The target is a DUF3568 family protein from a Gemmatimonadales bacterium.

Target sequence: MRSNFPLVTAILLAGCGRAMTTTLTGTSPAPTPDAFACVRSQLKALDFRQSSLDTDENRVTARQYDETVRRPDVNFRRLVDRLEIEVAPGADGAVTTLTVNASTFAESTTQRGPTEVQERTSERARTAAEAIVEKCSGGQ

Starting nanobody, numbered sequentially along the chain: EVQLVESGGGLVQAGESLRLSCAASGSISSIRGIGWYRQPPGKQREGVAAISRDGSTNYAESVKGRFAISKANAKNTVYLQMNSLRPEDTAVYYCKVWAKYVDYWGQGTQVTVSS

Predicted complex (target, then binder):
């Protein structure tokens, strides 16, 4: 028998470097509303600000800014870490599935307003996604 | 090292009952939930039933009303009572433990339901 690694299944879209988007999954024996409440609590604890919420589908998107990064492009403003999280019954309803998509964007100012260009997922965003899956999988 | 041992599988006729048990051997520092998955022939492993640390239960729609998960008096043992079995319940049944840092899987026990 092979032991599975994990509370967490990571789906990486990259070769030798950090993925453009990092996707982590986990399962929980807890009812879906309890697992979703855990996710929202963890987002607050990690200082991610909610930018959208769908309570019917148990989906939340949250952002955290990094204004400490500097670049030669004078229009560059900051990095934006985004977590998009869905908490749903598994396909058959017996367990709860957590899916966390982490991505990072470079925000710049343009004549038409701010724009975002996706970059490889930052270590900060990856670490936050891992923490959420670890805390909210396994019925904590 | 921790191992999960399933027992209670076998060959039964449709409409009959079986009770599976899952016992943990070794030391598990913190159990957050215990559940059952199954893998039917030619299909992916799917969740069947789970019981959380606080006693809350979840069931797959296909087994609601027929299967019941419960904790034994022993802290590290759970049962899956399977009533009104159907041929489509034929699968290898796996126990899973959600622990604090890692999940554990059992080796599986075969359940075969003939019509």
């Amino acid at each position: 028998m092979r032991s599975n690694f994990p509370l967490v299944t990571a789906i990486l879209l990259a070769g030798c470097g950090r993925a453009m988007t990092t996707t982590l999954t986990g399962t929980s024996p807890a009812p879906t509303p309890d697992a979703f409440a855990c996710v929202r609590s963890q987002l607050k604890a990690l200082d991610f600000r909610q930018s959208s919420l769908d309570t019917d589908e148990n989906r939340v998107t949250a952002r955290q800014y990094d204004e400490t990064v500097r670049r030669p492009d004078v229009n560059f403003r900051r990095l934006v870490d985004r977590l998009e999280i869905e908490v749903a019954p598994g396909a058959d309803g017996a367990v709860t599935t957590l899916t966390v998509n982490a991505s990072t964007f470079a925000e710049s100012t343009t004549q038409r307003g701010p724009t975002e260009v996706q970059e490889r997922t930052s270590e900060r965003a990856r670490t936050a996604a891992e923490a959420i899956v670890e805390k909210c999988s396994g019925g904590q | 090292e921790v191992q999960l041992v399933e027992s209670g599988g076998g060959l039964v006729q449709a409409g009959e009952s079986l009770r599976l048990s899952c016992a943990a051997s070794g030391s598990i520092s913190s159990i957050r939930g215990i559940g059952w998955y199954r893998q039917p022939p030619g299909k992916q492993r799917e969740g069947v039933a789970a019981i959380s640390r606080d006693g809350s239960t979840n069931y797959a729609e296909s087994v609601k009303g027929r299967f019941a998960i419960s904790k034994a008096n022993a802290k590290n043992t759970v049962y899956l009572q399977m009533n009104s079995l159907r041929p489509e319940d034929t699968a290898v049944y796996y126990c899973k433990v959600w622990a604090k840092y890692v999940d554990y899987w059992g080796q599986g026990t075969q359940v075969t339901v003939s019509s």

All structures and binding outcomes here were computed, and none was measured in an assay.

## Round 1: Y101->R

Binder Y101, in CDR3, had no consistent contact with the target. With Y101->R, predicted binding held roughly steady. The variant could not be placed reliably on the target, so the arginine's contacts were unknown. The starting design remained the template.

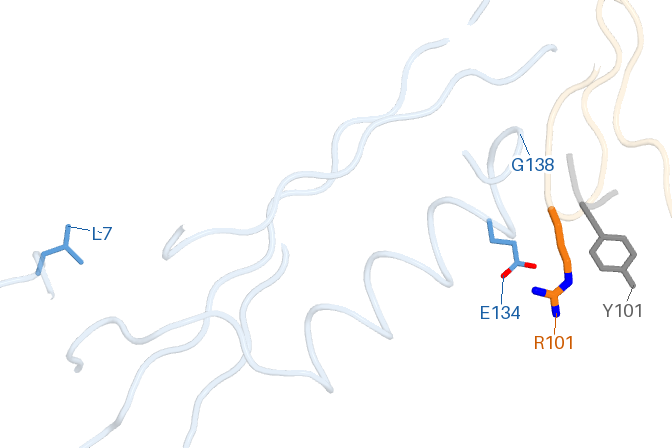
Y101->R with target L7, E134 and G138, showing the old side chain in gray, the new one in orange and target residues in blue. Each close-up shows one of several predicted models, with close polar atoms joined by dashes; the text goes by what most predictions agree on, which may be fewer bonds.

## Round 2: S56->G

In CDR2, S56 rested against target P31. Scoring S56->G suggested better binding, and the variant became the template. The glycine only grazed target P29 and P31, but binder S52 now met target A30, Y101 reached target E134, and R32 hydrogen-bonded to the backbone of target S137. Binder R32 and Y37 lost their contacts with target G138 and V95, respectively. Removing the side chain may have let CDR2 settle more comfortably against the proline-containing loop.

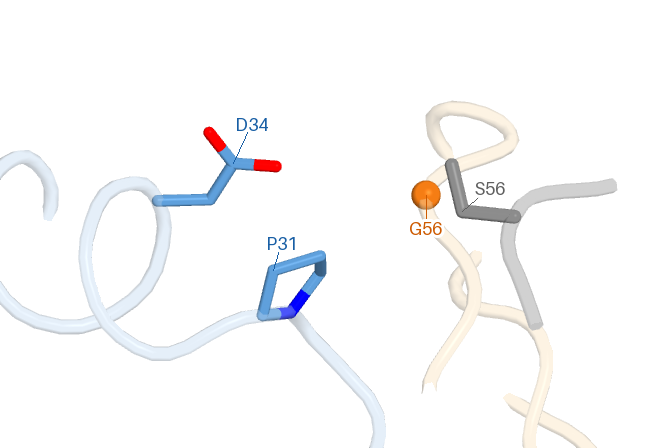
S56->G beside target P31 and D34.

## Round 3: R32->K

R32, in CDR1, lay against target S137 and hydrogen-bonded to its backbone. Computed against the template, R32->K came out positive for binding and was carried forward. The lysine bonded to the backbones of target E134, K135 and S137, while binder D103 gained contact with target G139. A helix ends here, leaving carbonyl oxygens exposed, and lysine's compact ammonium group probably suited that cluster better than arginine's broad, flat guanidinium.

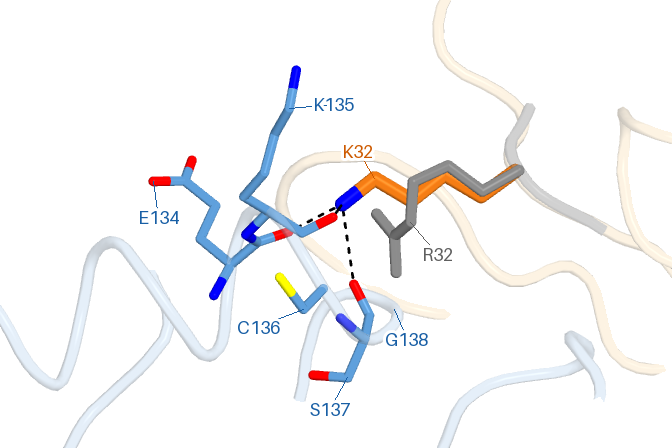
R32->K with target E134 through G138, the old binder laid onto the new pose.

## Round 4: N58->R

N58, in CDR2, hydrogen-bonded to the backbones of target P29 and A30 and leaned on A94 and V95. With N58->R, predicted binding weakened, and the template was unchanged. The arginine kept the A30 bond and added bonds to target T96 and the backbones of G93 and V95. However, the P29 bond disappeared, as did binder S52's contact with target A30. The extra bonds apparently did not make up for the short amide's close fit.

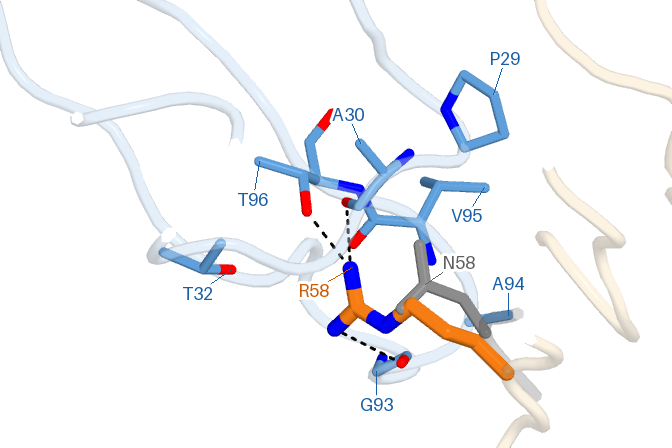
N58->R among target P29, A30, T32 and G93 through T96.

## Round 5: W98->F

W98, in CDR3, hydrogen-bonded to target T27, including its backbone, and covered S28, P29, V95 and G138. Scoring W98->F suggested stronger binding, making this the new template. Phenylalanine cannot form those hydrogen bonds and touched only target T27, P29 and G138. The smaller ring may have fitted more easily between the target's strand and its tail, although the contacts alone did not explain the gain.

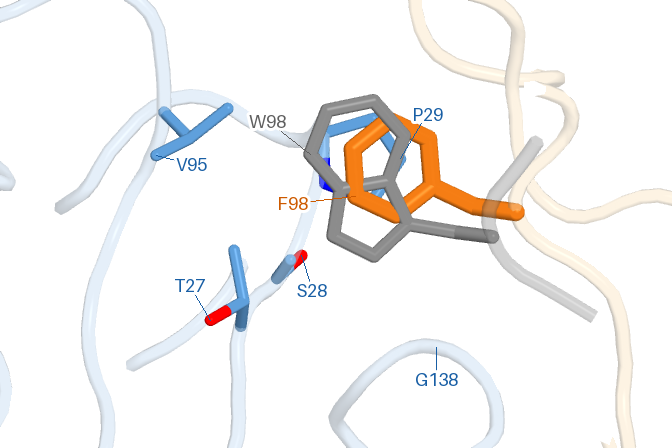
W98->F with target T27, S28, P29, V95 and G138.

## Round 6: N58->F

In the updated template, N58 still bonded to the backbones of target P29 and A30 and touched A94. The computed effect of N58->F was strongly negative for binding, and the swap was dropped. No dependable pose emerged. Like arginine, phenylalanine is larger than asparagine, and it also lacks a side-chain hydrogen-bond donor, which plausibly made it a poorer match for the exposed target backbone.

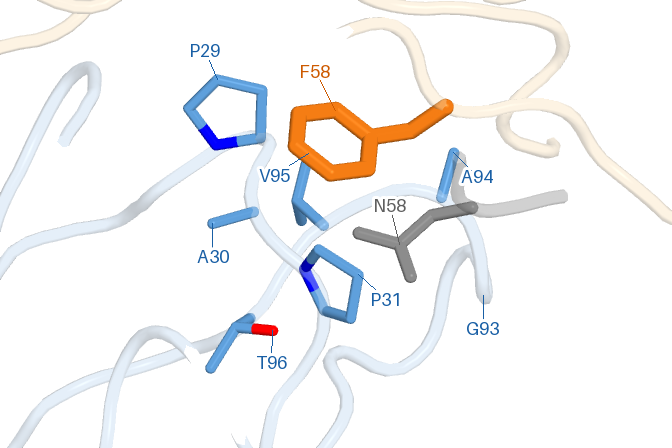
N58->F beside target P29 through P31 and G93 through T96.

## Round 7: A99->S/V102->Y

In CDR3, A99 shared a backbone-to-backbone hydrogen bond with target G139, and V102 brushed G139 and Q140. With A99->S/V102->Y, modelled binding weakened, and neither swap was kept. S99 preserved the backbone bond, and Y102 reached target N4. Binder F98 gained contact with target V95 and K100 formed a salt bridge with target E134, but D103 lost its bond to the target G139 backbone. That loss may have mattered most, though the two swaps' effects could not be separated.

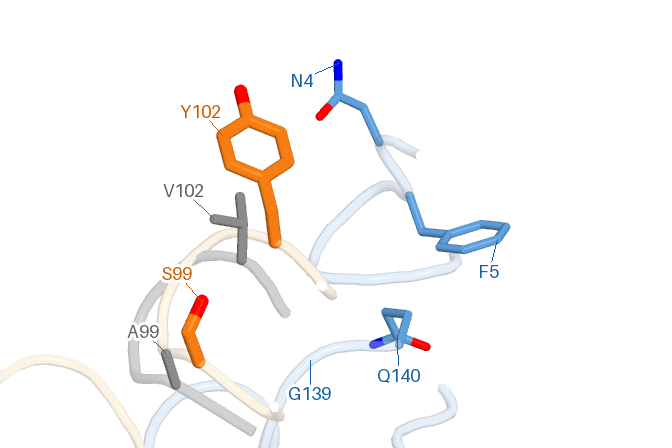
A99->S/V102->Y with target N4, F5, G139 and Q140.

## Round 8: S52->M

S52, in CDR2, sat against target A30. Scoring S52->M suggested much poorer binding, so serine stayed. The complex could not be modelled with confidence. The serine lay close to the target loop, where there was probably too little room for a long methionine.

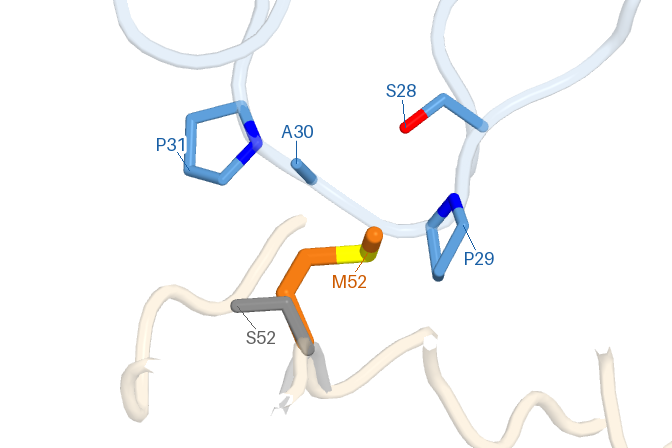
S52->M with target S28 through P31, the variant laid onto the earlier design's pose.

## Round 9: G56->N/Y101->D

G56 lightly touched target P29 and P31, while Y101 now paired its backbone with that of target Q140. Computed against the template, G56->N/Y101->D was sharply negative for binding and was set aside. The variant had no credible placement on the target. Asparagine may have crowded CDR2, or aspartate may have been repelled by target E134, but neither swap was tested alone.

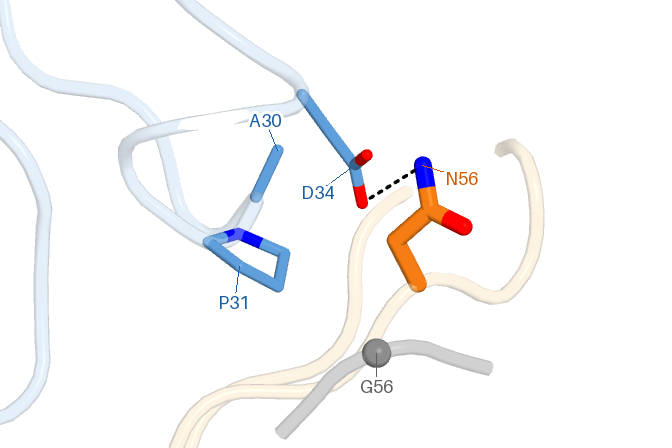
G56->N beside target A30, P31 and D34.

## Round 10: A99->L

A99 met the target through its backbone bond to G139. With A99->L, predicted binding declined, and the template kept alanine. The backbone bond survived, binder K100 gained contact and a salt bridge with target E134, and Y101 hydrogen-bonded to the same glutamate. These contacts did not explain the decline. As in round 7, the salt bridge appeared in a design predicted to bind less well.

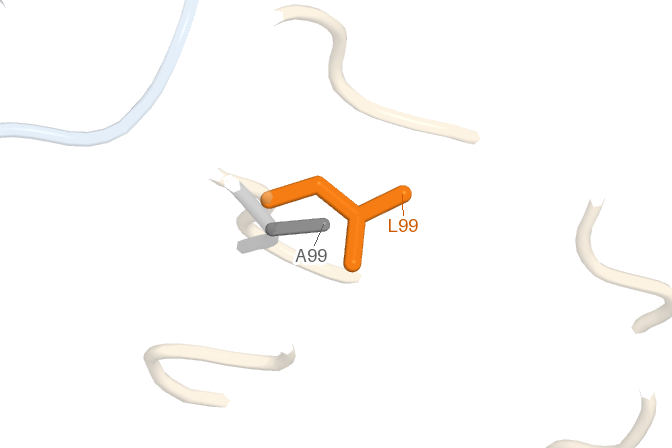
A99->L, with no target residue close enough to be drawn.

## Round 11: K32->S/I51->W

K32 held the backbones of target E134, K135 and S137, and I51, in CDR2, skimmed target P29. Scoring K32->S/I51->W suggested far weaker binding, and both swaps were discarded. The nanobody adopted a different pose, with each new residue making only slight contact with target P72. Serine was probably too short to hold the helix end, and tryptophan may have distorted CDR2. Either could have caused the move.

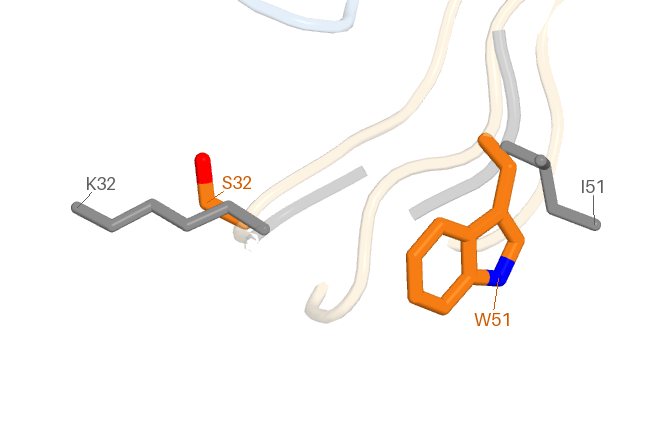
K32->S/I51->W, with the old binder laid onto the new pose and no target residue near enough to be drawn.

## Round 12: S52->W

S52 remained in contact with target A30. The computed outcome of S52->W was heavily negative for binding, leaving the template as it was. As with methionine, no trustworthy pose was found. Both a flexible chain and a rigid ring had now fared badly here, which pointed to size as the likely limit.

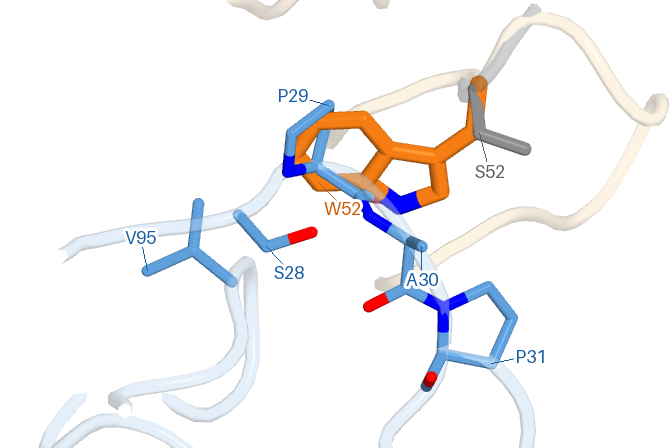
S52->W with target S28 through P31 and V95, the variant laid onto the earlier design's pose.

## Round 13: T57->Y/Y59->L

At the edge of CDR2, T57 grazed target P31, and Y59 grazed target D92, G93 and A94. With T57->Y/Y59->L, predicted binding improved, and both swaps entered the template. Y57 still only brushed target P31, and L59 brushed G93 and A94, while binder K100 gained contact with target E134. Such light contacts did not explain the benefit, which may have been indirect and could not be assigned to either swap.

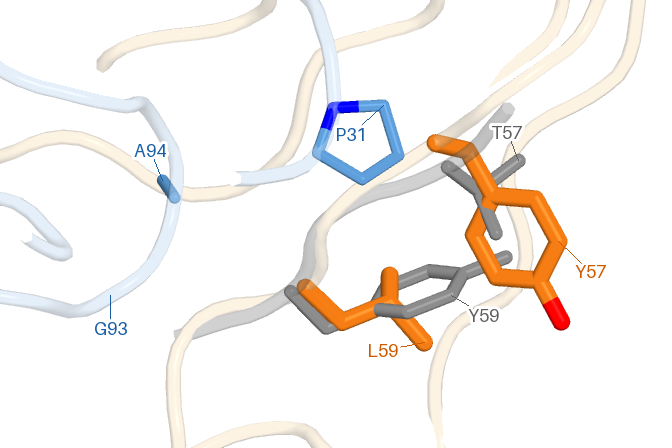
T57->Y/Y59->L with target P31, G93 and A94.

## Round 14: D103->Q

D103, in CDR3, lay against target G139 and hydrogen-bonded to its backbone. Scoring D103->Q suggested poorer binding, so aspartate was retained. The glutamine made only glancing contact with target G138, G139 and Q140. Two backbone pairings also vanished, binder A99 with target G139 and binder Y101 with target Q140. The short carboxylate had probably held the flexible tail in position for those bonds.

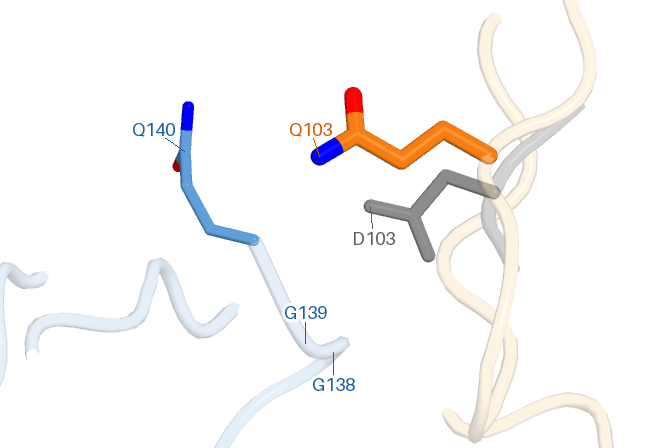
D103->Q beside target G138, G139 and Q140.

## Round 15: K32->R

K32 still bonded to the backbones of target E134, K135 and S137. Computed against the template, K32->R was strongly negative for binding and was not adopted. Arginine kept the E134 and S137 bonds but merely rested against K135. Together with round 3, this suggested that the shape of the charged group mattered, since both residues carry the same charge.

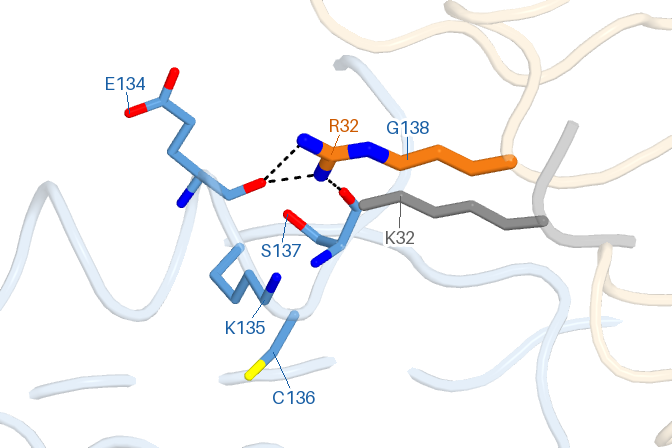
K32->R with target E134 through G138.

## Round 16: G33->W

G33, in CDR1, made faint contact with target P29. With G33->W, predicted binding fell steeply, and glycine stayed. The variant did not settle into a reliable pose. The bulky indole probably took up the space that the target's proline needed.

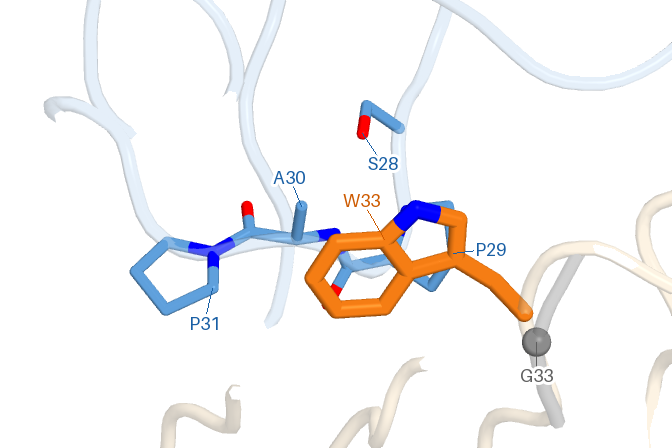
G33->W with target S28 through P31, the variant laid onto the earlier design's pose.

## Round 17: G56->L

G56 lay at the fringe of target P29, P31 and D34. Scoring G56->L suggested much weaker binding, and the swap was not kept. Leucine pressed against target P31 and D34, and binder N58 also gained contact with P31. Since glycine had outperformed serine too, the loop probably needed either the clearance or the backbone freedom that glycine provides.

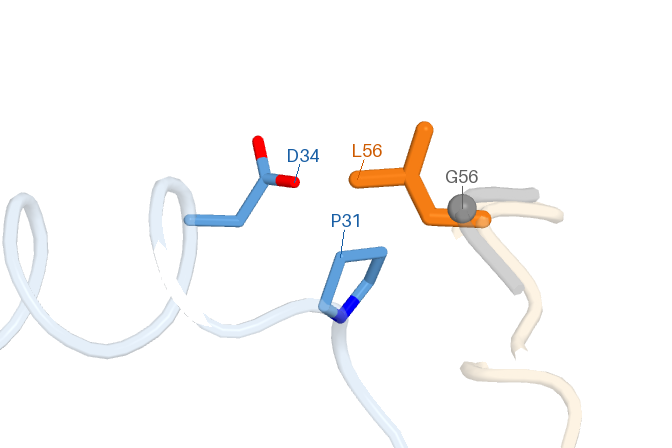
G56->L beside target P31 and D34.

## What the predictions favored

The best design was the template from round 13, carrying R32->K/S56->G/T57->Y/Y59->L/W98->F. It was predicted to bind far better than the starting nanobody, with a confidently modelled interface.

Final sequence: EVQLVESGGGLVQAGESLRLSCAASGSISSIKGIGWYRQPPGKQREGVAAISRDGGYNLAESVKGRFAISKANAKNTVYLQMNSLRPEDTAVYYCKVFAKYVDYWGQGTQVTVSS

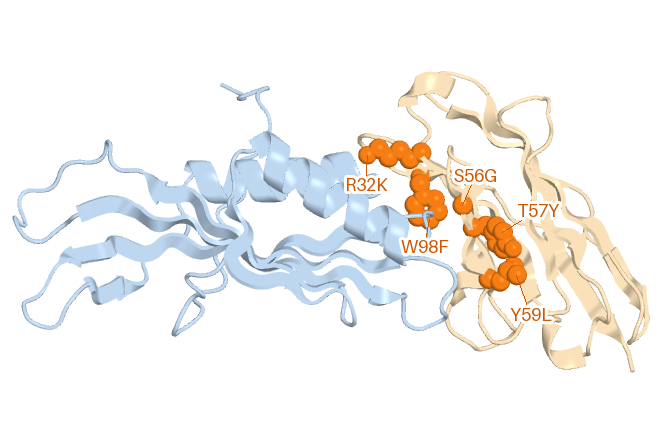
The whole final complex, with the target in pale blue, the binder in pale orange and side chains that differ from the start as orange spheres.

At the target's helix end and tail, the predictions favored hydrogen bonds to exposed backbone. Binder position 32 called for lysine, which reached target E134, K135 and S137. Aspartate at 103 held target G139 and apparently supported the backbone pairing of binder A99 and Y101 with the tail. Alanine was preferred to leucine at 99.

Around target T27 through P31, they favored a close fit with modest side chains: phenylalanine over tryptophan at binder 98, asparagine at 58 to bond with the target backbone, serine at 52, and glycine at 33 and 56. Binder A50 against target P29 and the backbone bond from binder G47 to target D92 persisted, but neither position was varied. Y57 and L59 were supported only as a pair.

The changes to avoid were added bulk at binder 33, 52, 56 or 58, arginine at 32 and glutamine at 103. Extra contacts were a poor guide, as neither arginine's additional bonds at 58 nor a salt bridge to target E134 came with better predicted binding.